A nanobody and its mutants against a metal-sulfur cluster biosynthetic enzyme

The target is a metal-sulfur cluster biosynthetic enzyme from Pseudomonadota, or possibly one domain of it: MTTAPEPTGRGTLADSVRDSLRAVIDPELGENVVDLGLIYFVAVDDRSTAHVVMTTTTRGCPAVGYLKDGVERAACAVPGVAAAEVAVTYDPPWSPDMMSGPSGQRRPPAKPRFWRPW

The starting nanobody, numbered sequentially along its chain, is: QVQLVETGGGLVQPGGSLRLSCTASGFKFSFYFMNWVRQAPGKGLEWLSGIAPNGAFTYYADSVKGRFTISRDNAKNTLYLQMNSLQPDDTAVYFCAKQKGAEVTSYGDLSEFDYWGQGTQVTVSS

Backbone model:
Amino acid sequence: MTTAPEPTGRGTLADSVRDSLRAVIDPELGENVVDLGLIYFVAVDDRSTAHVVMTTTTRGCPAVGYLKDGVERAACAVPGVAAAEVAVTYDPPWSPDMMSGPSGQRRPPAKPRFWRPW
Amino acid sequence: QVQLVETGGGLVQPGGSLRLSCTASGFKFSFYFMNWVRQAPGKGLEWLSGIAPNGAFTYYADSVKGRFTISRDNAKNTLYLQMNSLQPDDTAVYFCAKQKGAEVTSYGDLSEFDYWGQGTQVTVSS
């Protein structure tokens, strides 16, 4: 290994999976789960299994099963994806600030001033 | 004031085990994908393992699959690496590293890590 190694994940396929999740609509808010900021993590592993971490707008949301199943189906529909695994978390808890801004990207919660991305 | 402090390194015999810890401070640990990376003497950096923010998904380089187990305890802001069946070629400085984005679509890319610990030495020798 003489240079930075190539990523072991399948980022291009993971981007396609993330885009496919825009077909999953939260029935309460009428917006897709990506633009609502409900998708916290997407990756595709070496066995072509998609991994998704998601949340819901409230803890205990009765639609969580519906949304989780929709995310699994949408991810599996992407060519090149053999399977999907979806986990639900409430850490961090979702907030309206996580909805997409003008760029169409999920907004994380307000960053602490000690946080310094490089 | 982001800090990552690795502990738990040391000298072990071939076939032995060690558990490394990485204590995090200065950021919301539970928001981030976290990684273990090593550097053997005279070698480049080798990504070993990563773990999703909620702990539900773990990822391993082929060189360590089945021998190493990554875990995290978000209540204690601590990342772990359980290393079993250690061999001399596992001798290295081991680092924990923070993924720089809150939203992650790839793993194992060293250029995506913004903070690194100072490392802990693991030496496997008979």
């Amino acid at each position: 290994m003489t240079t930075a190694p190539e990523p072991t994940g399948r980022g291009t396929l993971a981007d396609s999976v993330r885009d496919s999740l825009r077909a999953v609509i939260d029935p309460e808010l009428g917006e897709n789960v990506v633009d609502l900021g409900l998708i916290y993590f997407v990756a595709v592993d070496d066995r072509s299994t998609a991994h998704v971490v998601m949340t819901t707008t409230t803890r205990g949301c009765p639609a969580v099963g519906y949304l989780k199943d929709g995310v699994e189906r949408a991810a599996c529909a992407v060519p090149g994806v053999a399977a999907a695994e979806v986990a639900v978390t409430y850490d961090p808890p979702w907030s309206p600030d996580m909805m997409s801004g003008p760029s169409g990207q999920r907004r994380p919660p307000a960053k602490p001033r000690f946080w310094r991305p490089w | 004031q982001v800090q990552l402090v690795e502990t738990g390194g040391g000298l072990v015999q071939p076939g032995g085990s060690l558990r490394l810890s990485c204590t995090a401070s200065g950021f919301k640990f539970s928001f981030y994908f976290m990684n273990w990376v090593r550097q053997a003497p005279g070698k480049g950096l080798e990504w070993l393992s990563g773990i999703a923010p909620n702990g539900a998904f773990t990822y391993y380089a082929d060189s360590v699959k089945g021998r190493f187990t990554i875990s995290r305890d978000n209540a204690k802001n601590t990342l772990y690496l359980q290393m079993n069946s250690l061999q001399p070629d596992d001798t290295a400085v081991y680092f924990c590293a923070k993924q720089k984005g809150a939203e992650v679509t790839s793993y194992g890319d060293l250029s995506e890590f913004d903070y690194w610990g100072q490392g802990t030495q693991v030496t496997v020798s008979s």

All structures and effects described here are predicted by computation, and none has been measured in an experiment.

The first mutant carries Tyr107Phe and Tyr115Glu, both in CDR3, and the starting nanobody serves as the reference. Tyr107 lies against target Ala43 and Asp45, while Tyr115 has no stable contact. The predicted affinity of this variant comes out about even with the reference, and neither change is kept. Phe107 touches the same residues, although the pose shifts and binder Thr105 loses its hydrogen bond to target Asp15. The ring may suffice here without its hydroxyl.

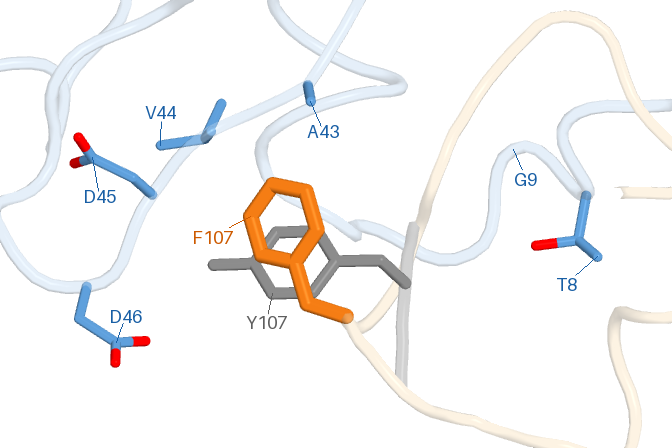
Tyr107Phe, with the old side chain in gray, the new one in orange, and target residues including Ala43, Asp45 and Asp46 in blue. These views use one predicted model apiece and draw its polar contacts as dashes; the description keeps to bonds found in a majority of the models.

Phe57Leu is paired with Leu110Trp. In CDR2, Phe57 spreads across target strand residues Phe41, His51, Val52, Val53, Glu85 and Ala87; in CDR3, Leu110 grazes target Pro5. Judged against the reference, the pair confers diminished predicted binding. No reliable bound arrangement emerges, and this mutant cannot separate the effects of the two changes.

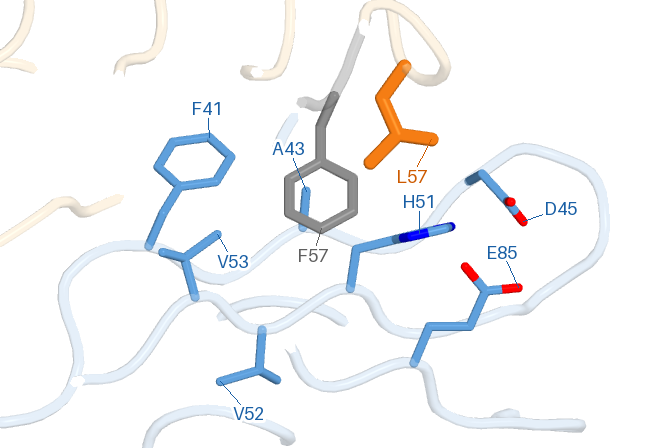
Phe57Leu beside target Phe41, His51, Val53 and Glu85.

Phe113Leu alters a CDR3 residue that has no lasting contact with the target. Following this change, the nanobody is expected to bind far more tightly, and the mutant becomes the reference. Leu113 makes no lasting contact either, but the loop settles differently. Binder Glu103 takes over from Val104 the backbone hydrogen bond to target Val42, Val104 moves from target Phe41 to Ala14 and Arg18, and binder Thr105 loses its bond to target Asp15. The benefit is probably indirect, arising from the shape of CDR3.

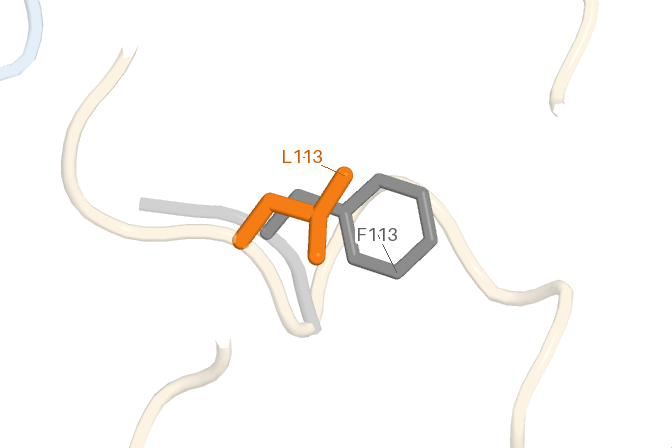
Phe113Leu, with no target residue near enough to be drawn.

Phe27Tyr is combined with Phe57Leu. Phe27, in CDR1, has no consistent target partner, whereas Phe57 now covers target Phe41, His51, Val53, Glu85 and Ala87. The computed affinity of this variant falls far behind the reference. The nanobody cannot be placed with confidence, so there are no new contacts from which to apportion the loss.

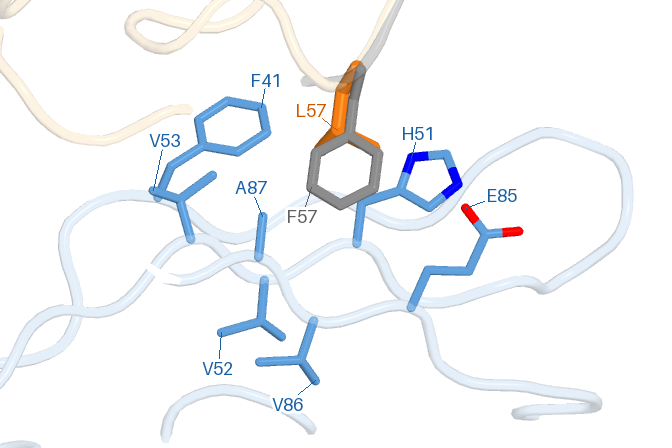
Phe57Leu laid onto the earlier pose, among target Phe41, His51, Val53 and Ala87.

Another mutant joins Ala52Phe to Phe57Leu. Both original CDR2 residues touch target Phe41, with Phe57 also covering the neighboring strands. Judged against the reference, these changes greatly diminish modelled binding, and no dependable pose is found. A ring at position 52 may crowd target Phe41, but its effect is not isolated.

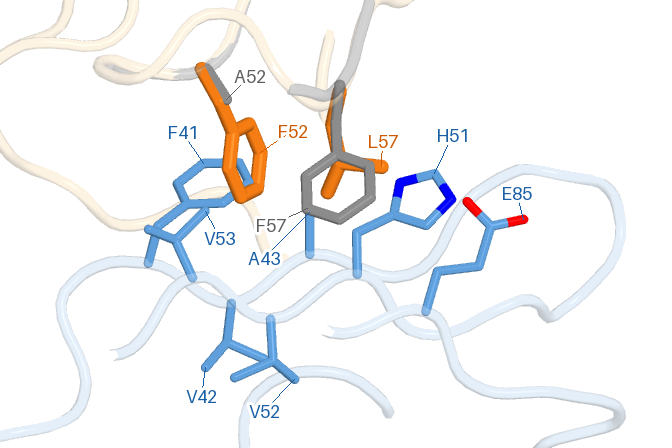
Ala52Phe and Phe57Leu superimposed on the earlier pose, near target Phe41, His51 and Val53.

Tyr107Lys replaces a ring that, in this reference, rests on target Asp45 and hydrogen-bonds to the backbone of Asp46. Following the change, the nanobody is predicted to bind far less tightly, and its position becomes uncertain. Lysine might seem suited to two aspartates, but a flexible charged chain apparently cannot replace the packing of a flat ring.

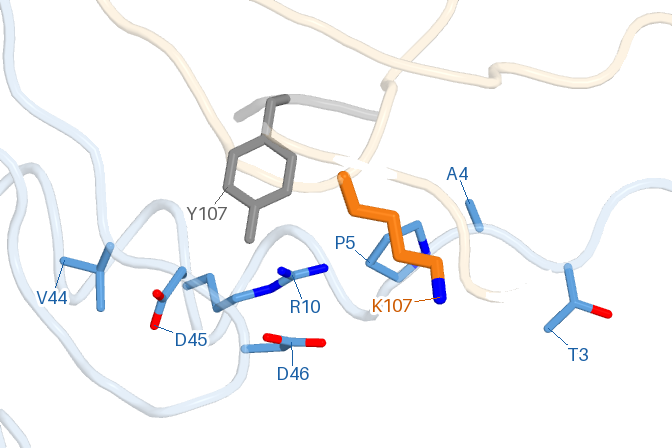
Tyr107Lys laid onto the earlier pose, near target Arg10, Asp45 and Asp46.

Tyr32Arg changes a CDR1 residue with no persistent target contact. The predicted affinity of this variant comes out far behind the reference. No convincing complex forms, and direct contacts do not explain why. The tyrosine may support the binder's loops, or arginine may be unwelcome near target Arg106.

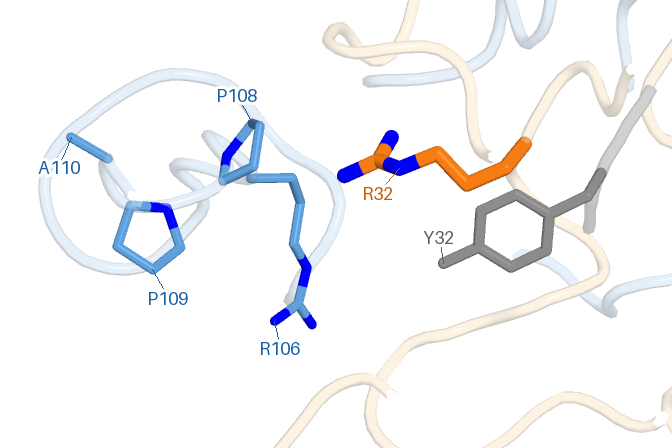
Tyr32Arg with target Arg106, Pro108, Pro109 and Ala110.

Phe57Leu is next made alone, replacing the ring that spans target Phe41, His51, Val53, Glu85 and Ala87. Judged against the reference, it confers much weaker predicted binding, again without a settled pose. This change is therefore sufficient for a large loss, whatever its earlier companions contribute. Leucine is hydrophobic too, so the likely requirement is the breadth and flatness of an aromatic ring.

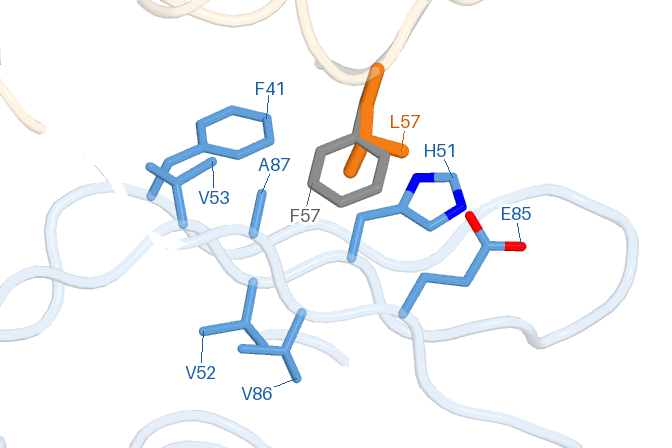
Phe57Leu alone, superimposed on the earlier pose beside target Phe41, His51, Val53 and Glu85.

Tyr59Arg affects a CDR2 residue that leans on target Phe41 and His51 and hydrogen-bonds to the histidine. Following this change, the nanobody is expected to hold the target far less tightly. Its placement is unresolved. Arginine can donate hydrogen bonds, but probably cannot reproduce the fit of tyrosine against these rings.

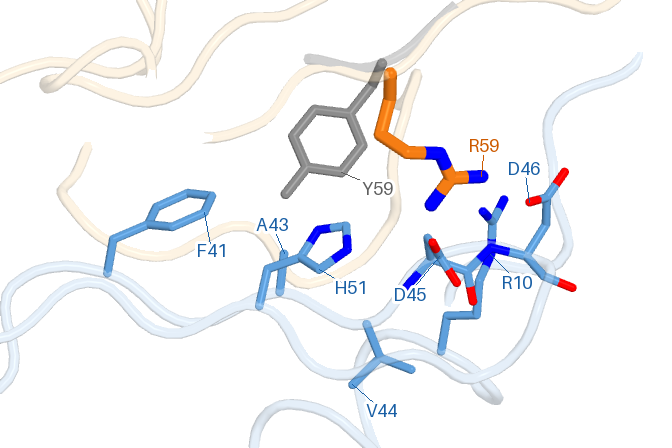
Tyr59Arg laid onto the earlier pose, near target Phe41, Asp45 and His51.

Asn54Tyr enlarges a CDR2 residue that touches target Val53 and Thr89. The modelled affinity of this variant comes out behind the reference. Tyr54 keeps target Thr89 and reaches Tyr40, Asp91 and Pro92, but leaves Val53. The pose shifts, and CDR3 reverts toward its starting contacts, with binder Val104 back on target Phe41. The larger side chain seems to gain local contacts at the expense of the overall fit.

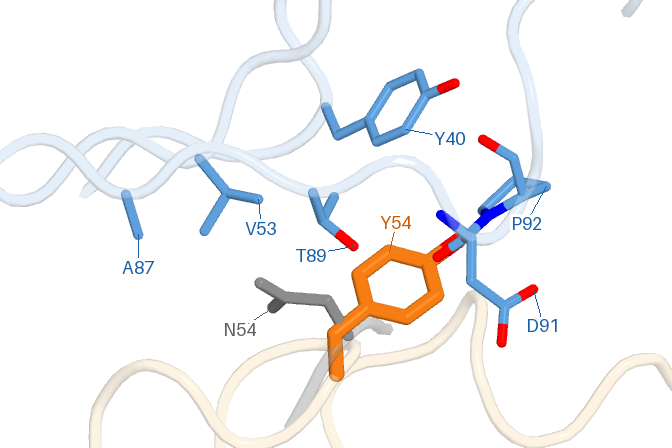
Asn54Tyr among target Tyr40, Val53, Thr89, Asp91 and Pro92.

Glu103Thr replaces a CDR3 residue that forms a salt bridge with target Arg18, pairs backbones with Val42 and hydrogen-bonds to the backbone of Arg106. Judged against the reference, it sharply reduces predicted binding. In a shifted pose, Thr103 touches target Ala14 and Val42, while the backbone pairing passes to binder Ala102. A short neutral side chain cannot form the salt bridge, which probably helps position the loop.

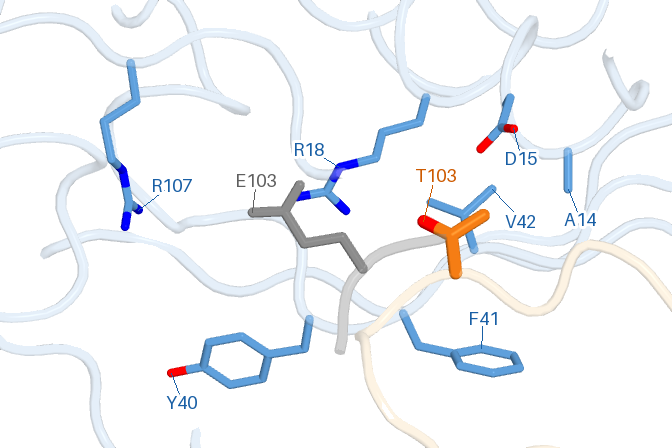
Glu103Thr beside target Ala14, Asp15, Arg18 and Val42.

Glu103Tyr puts a ring in place of the same partner of target Arg18, Val42 and Arg106. Following this change, the nanobody is computed to bind far less tightly. Tyr103 only brushes target Ile39 and Tyr40, the pose moves, and binder Val104 leaves target Ala14 and Arg18. Since both a small and a large neutral residue fare poorly, the charge appears to matter.

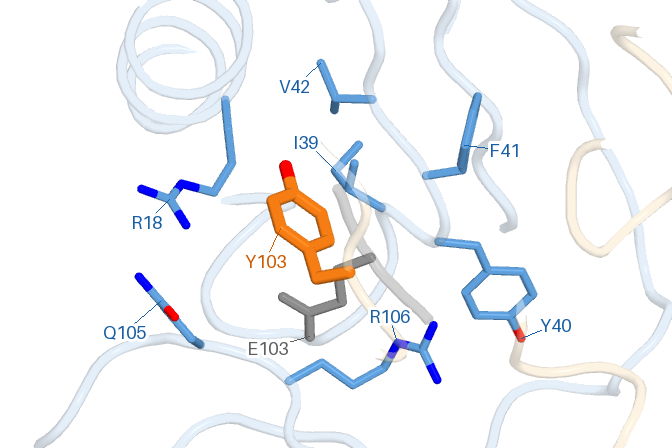
Glu103Tyr near target Arg18, Ile39, Tyr40 and Arg106.

Ala52Leu comes with Tyr115Ser. Ala52 sits against target Phe41, and Tyr115 makes marginal contact with target Pro117. The predicted affinity of the pair falls far behind the reference, with no trustworthy pose. Both mutants that enlarge position 52 lose heavily, which is consistent with limited room, although each carries a second change.

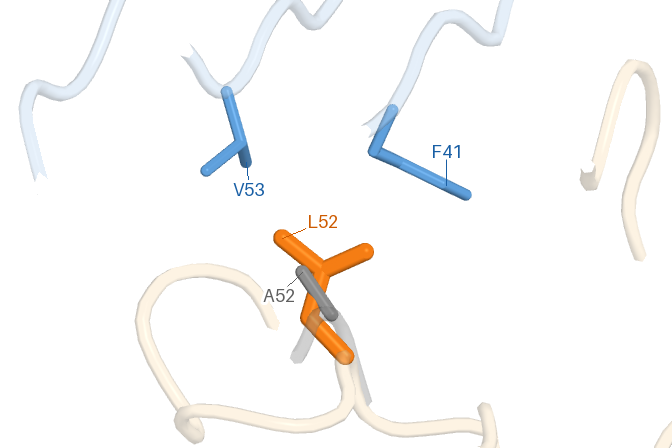
Ala52Leu beside target Phe41 and Val53.

Phe33Val shortens a CDR1 side chain that meets target Phe41. Judged against the reference, it confers diminished binding in the model. Val33 still reaches that ring, but the pose shifts, and binder Glu103 and Thr105 lose their backbone hydrogen bonds to target Val42. The larger phenylalanine may help hold CDR3 in register with the target strand.

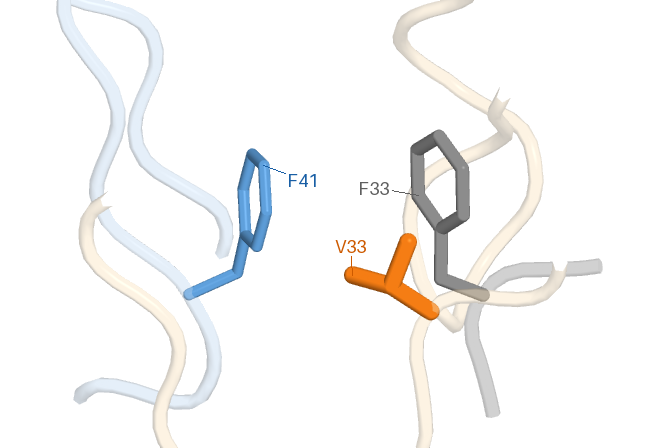
Phe33Val beside target Phe41.

Tyr107Arg returns to the residue that lies on target Asp45 and bonds to the Asp46 backbone. Following this change, binding is predicted to be far weaker, and no well-defined complex results. As with lysine, positive charge seems a poor substitute for the ring, despite the acidic neighbors.

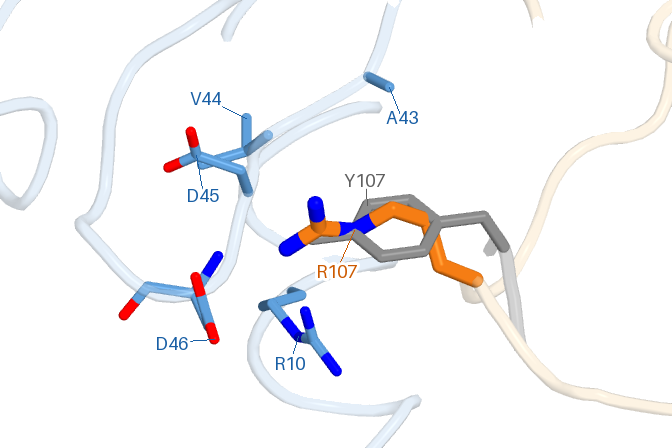
Tyr107Arg superimposed on the earlier pose, near target Arg10, Asp45 and Asp46.

Tyr107Met substitutes an uncharged, flexible chain for the same partner of target Asp45 and Asp46. The computed affinity of this variant comes out far behind the reference. Met107 only skims target Pro5 and Ala43, and in the altered pose binder Glu103 loses its hydrogen bonds to target Val42 and Arg106. Added charge thus cannot explain every loss here. With phenylalanine tolerated in the first mutant, aromatic shape is the likelier need.

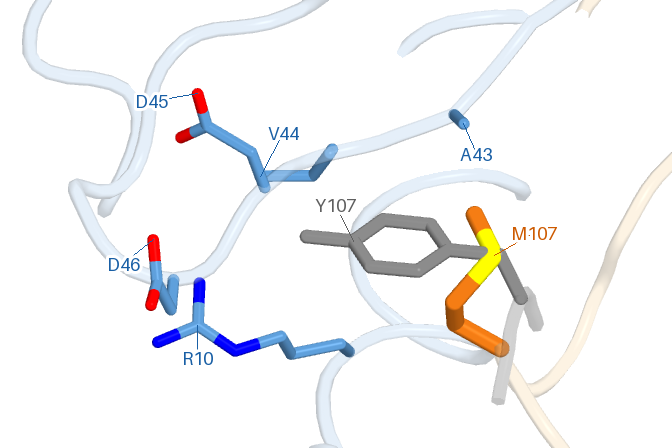
Tyr107Met near target Ala43, Asp45 and Asp46.

Lys28Thr and Phe31Tyr are made together in CDR1. Lys28 has no stable target contact, while Phe31 lies against target Pro92 and Pro109. Judged against the reference, the pair confers greatly improved predicted binding, and both changes are kept. Thr28 now touches both prolines. Tyr31 retains them, adds target Tyr40, Arg106 and Pro108, and hydrogen-bonds to Arg106. Binder Ser30 gains a hydrogen bond to target Asp91, although binder Glu103 loses its own to the target Arg106 backbone. The added hydroxyl and the compact threonine may both improve the fit to these loops, but neither can be credited alone.

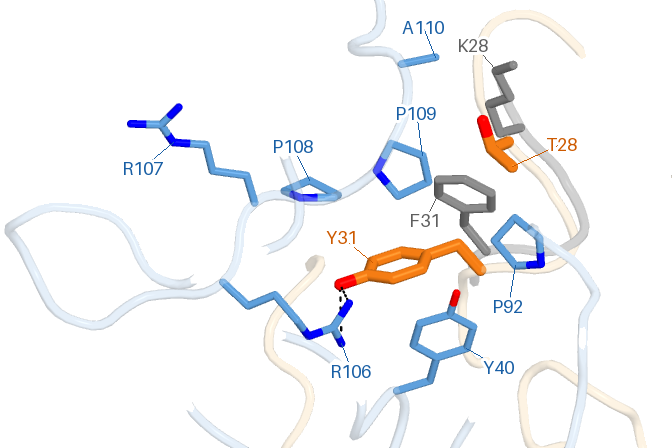
Lys28Thr and Phe31Tyr among target Tyr40, Pro92, Arg106, Pro108 and Pro109.

The highest-ranked design, predicted to bind far better than the start, carries Lys28Thr, Phe31Tyr and Phe113Leu: QVQLVETGGGLVQPGGSLRLSCTASGFTFSYYFMNWVRQAPGKGLEWLSGIAPNGAFTYYADSVKGRFTISRDNAKNTLYLQMNSLQPDDTAVYFCAKQKGAEVTSYGDLSELDYWGQGTQVTVSS

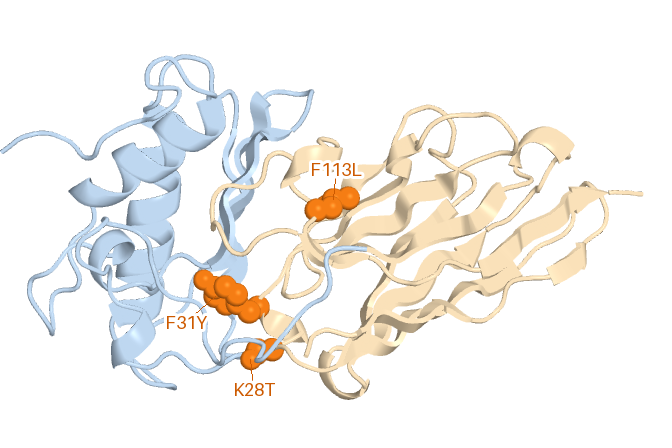
The whole final complex, with the target in pale blue, the nanobody in pale orange, and the side chains that differ from the start as orange spheres.

Against this target, the predictions favor aromatic cover for the strand surface around Phe41 and His51, supplied by binder Phe33, Phe57 and Tyr59, with compact residues at binder position 54 and probably 52. In CDR3, they favor a glutamate at 103 facing target Arg18, backbone pairing of positions 103 and 105 with target Val42, and an aromatic ring at 107 against target Asp45. Leucine is preferred to phenylalanine at binder position 113, apparently for its effect on the loop. In CDR1, Thr28 and Tyr31 together suit the target's loops around Pro92 and Pro109.

The predictions disfavor trading the binder's interface rings for aliphatic or positively charged side chains, neutralizing position 103, placing arginine at 32, and adding bulk at 54 or perhaps 52. New local contacts appear worthwhile only when CDR3 keeps its register along the target strand.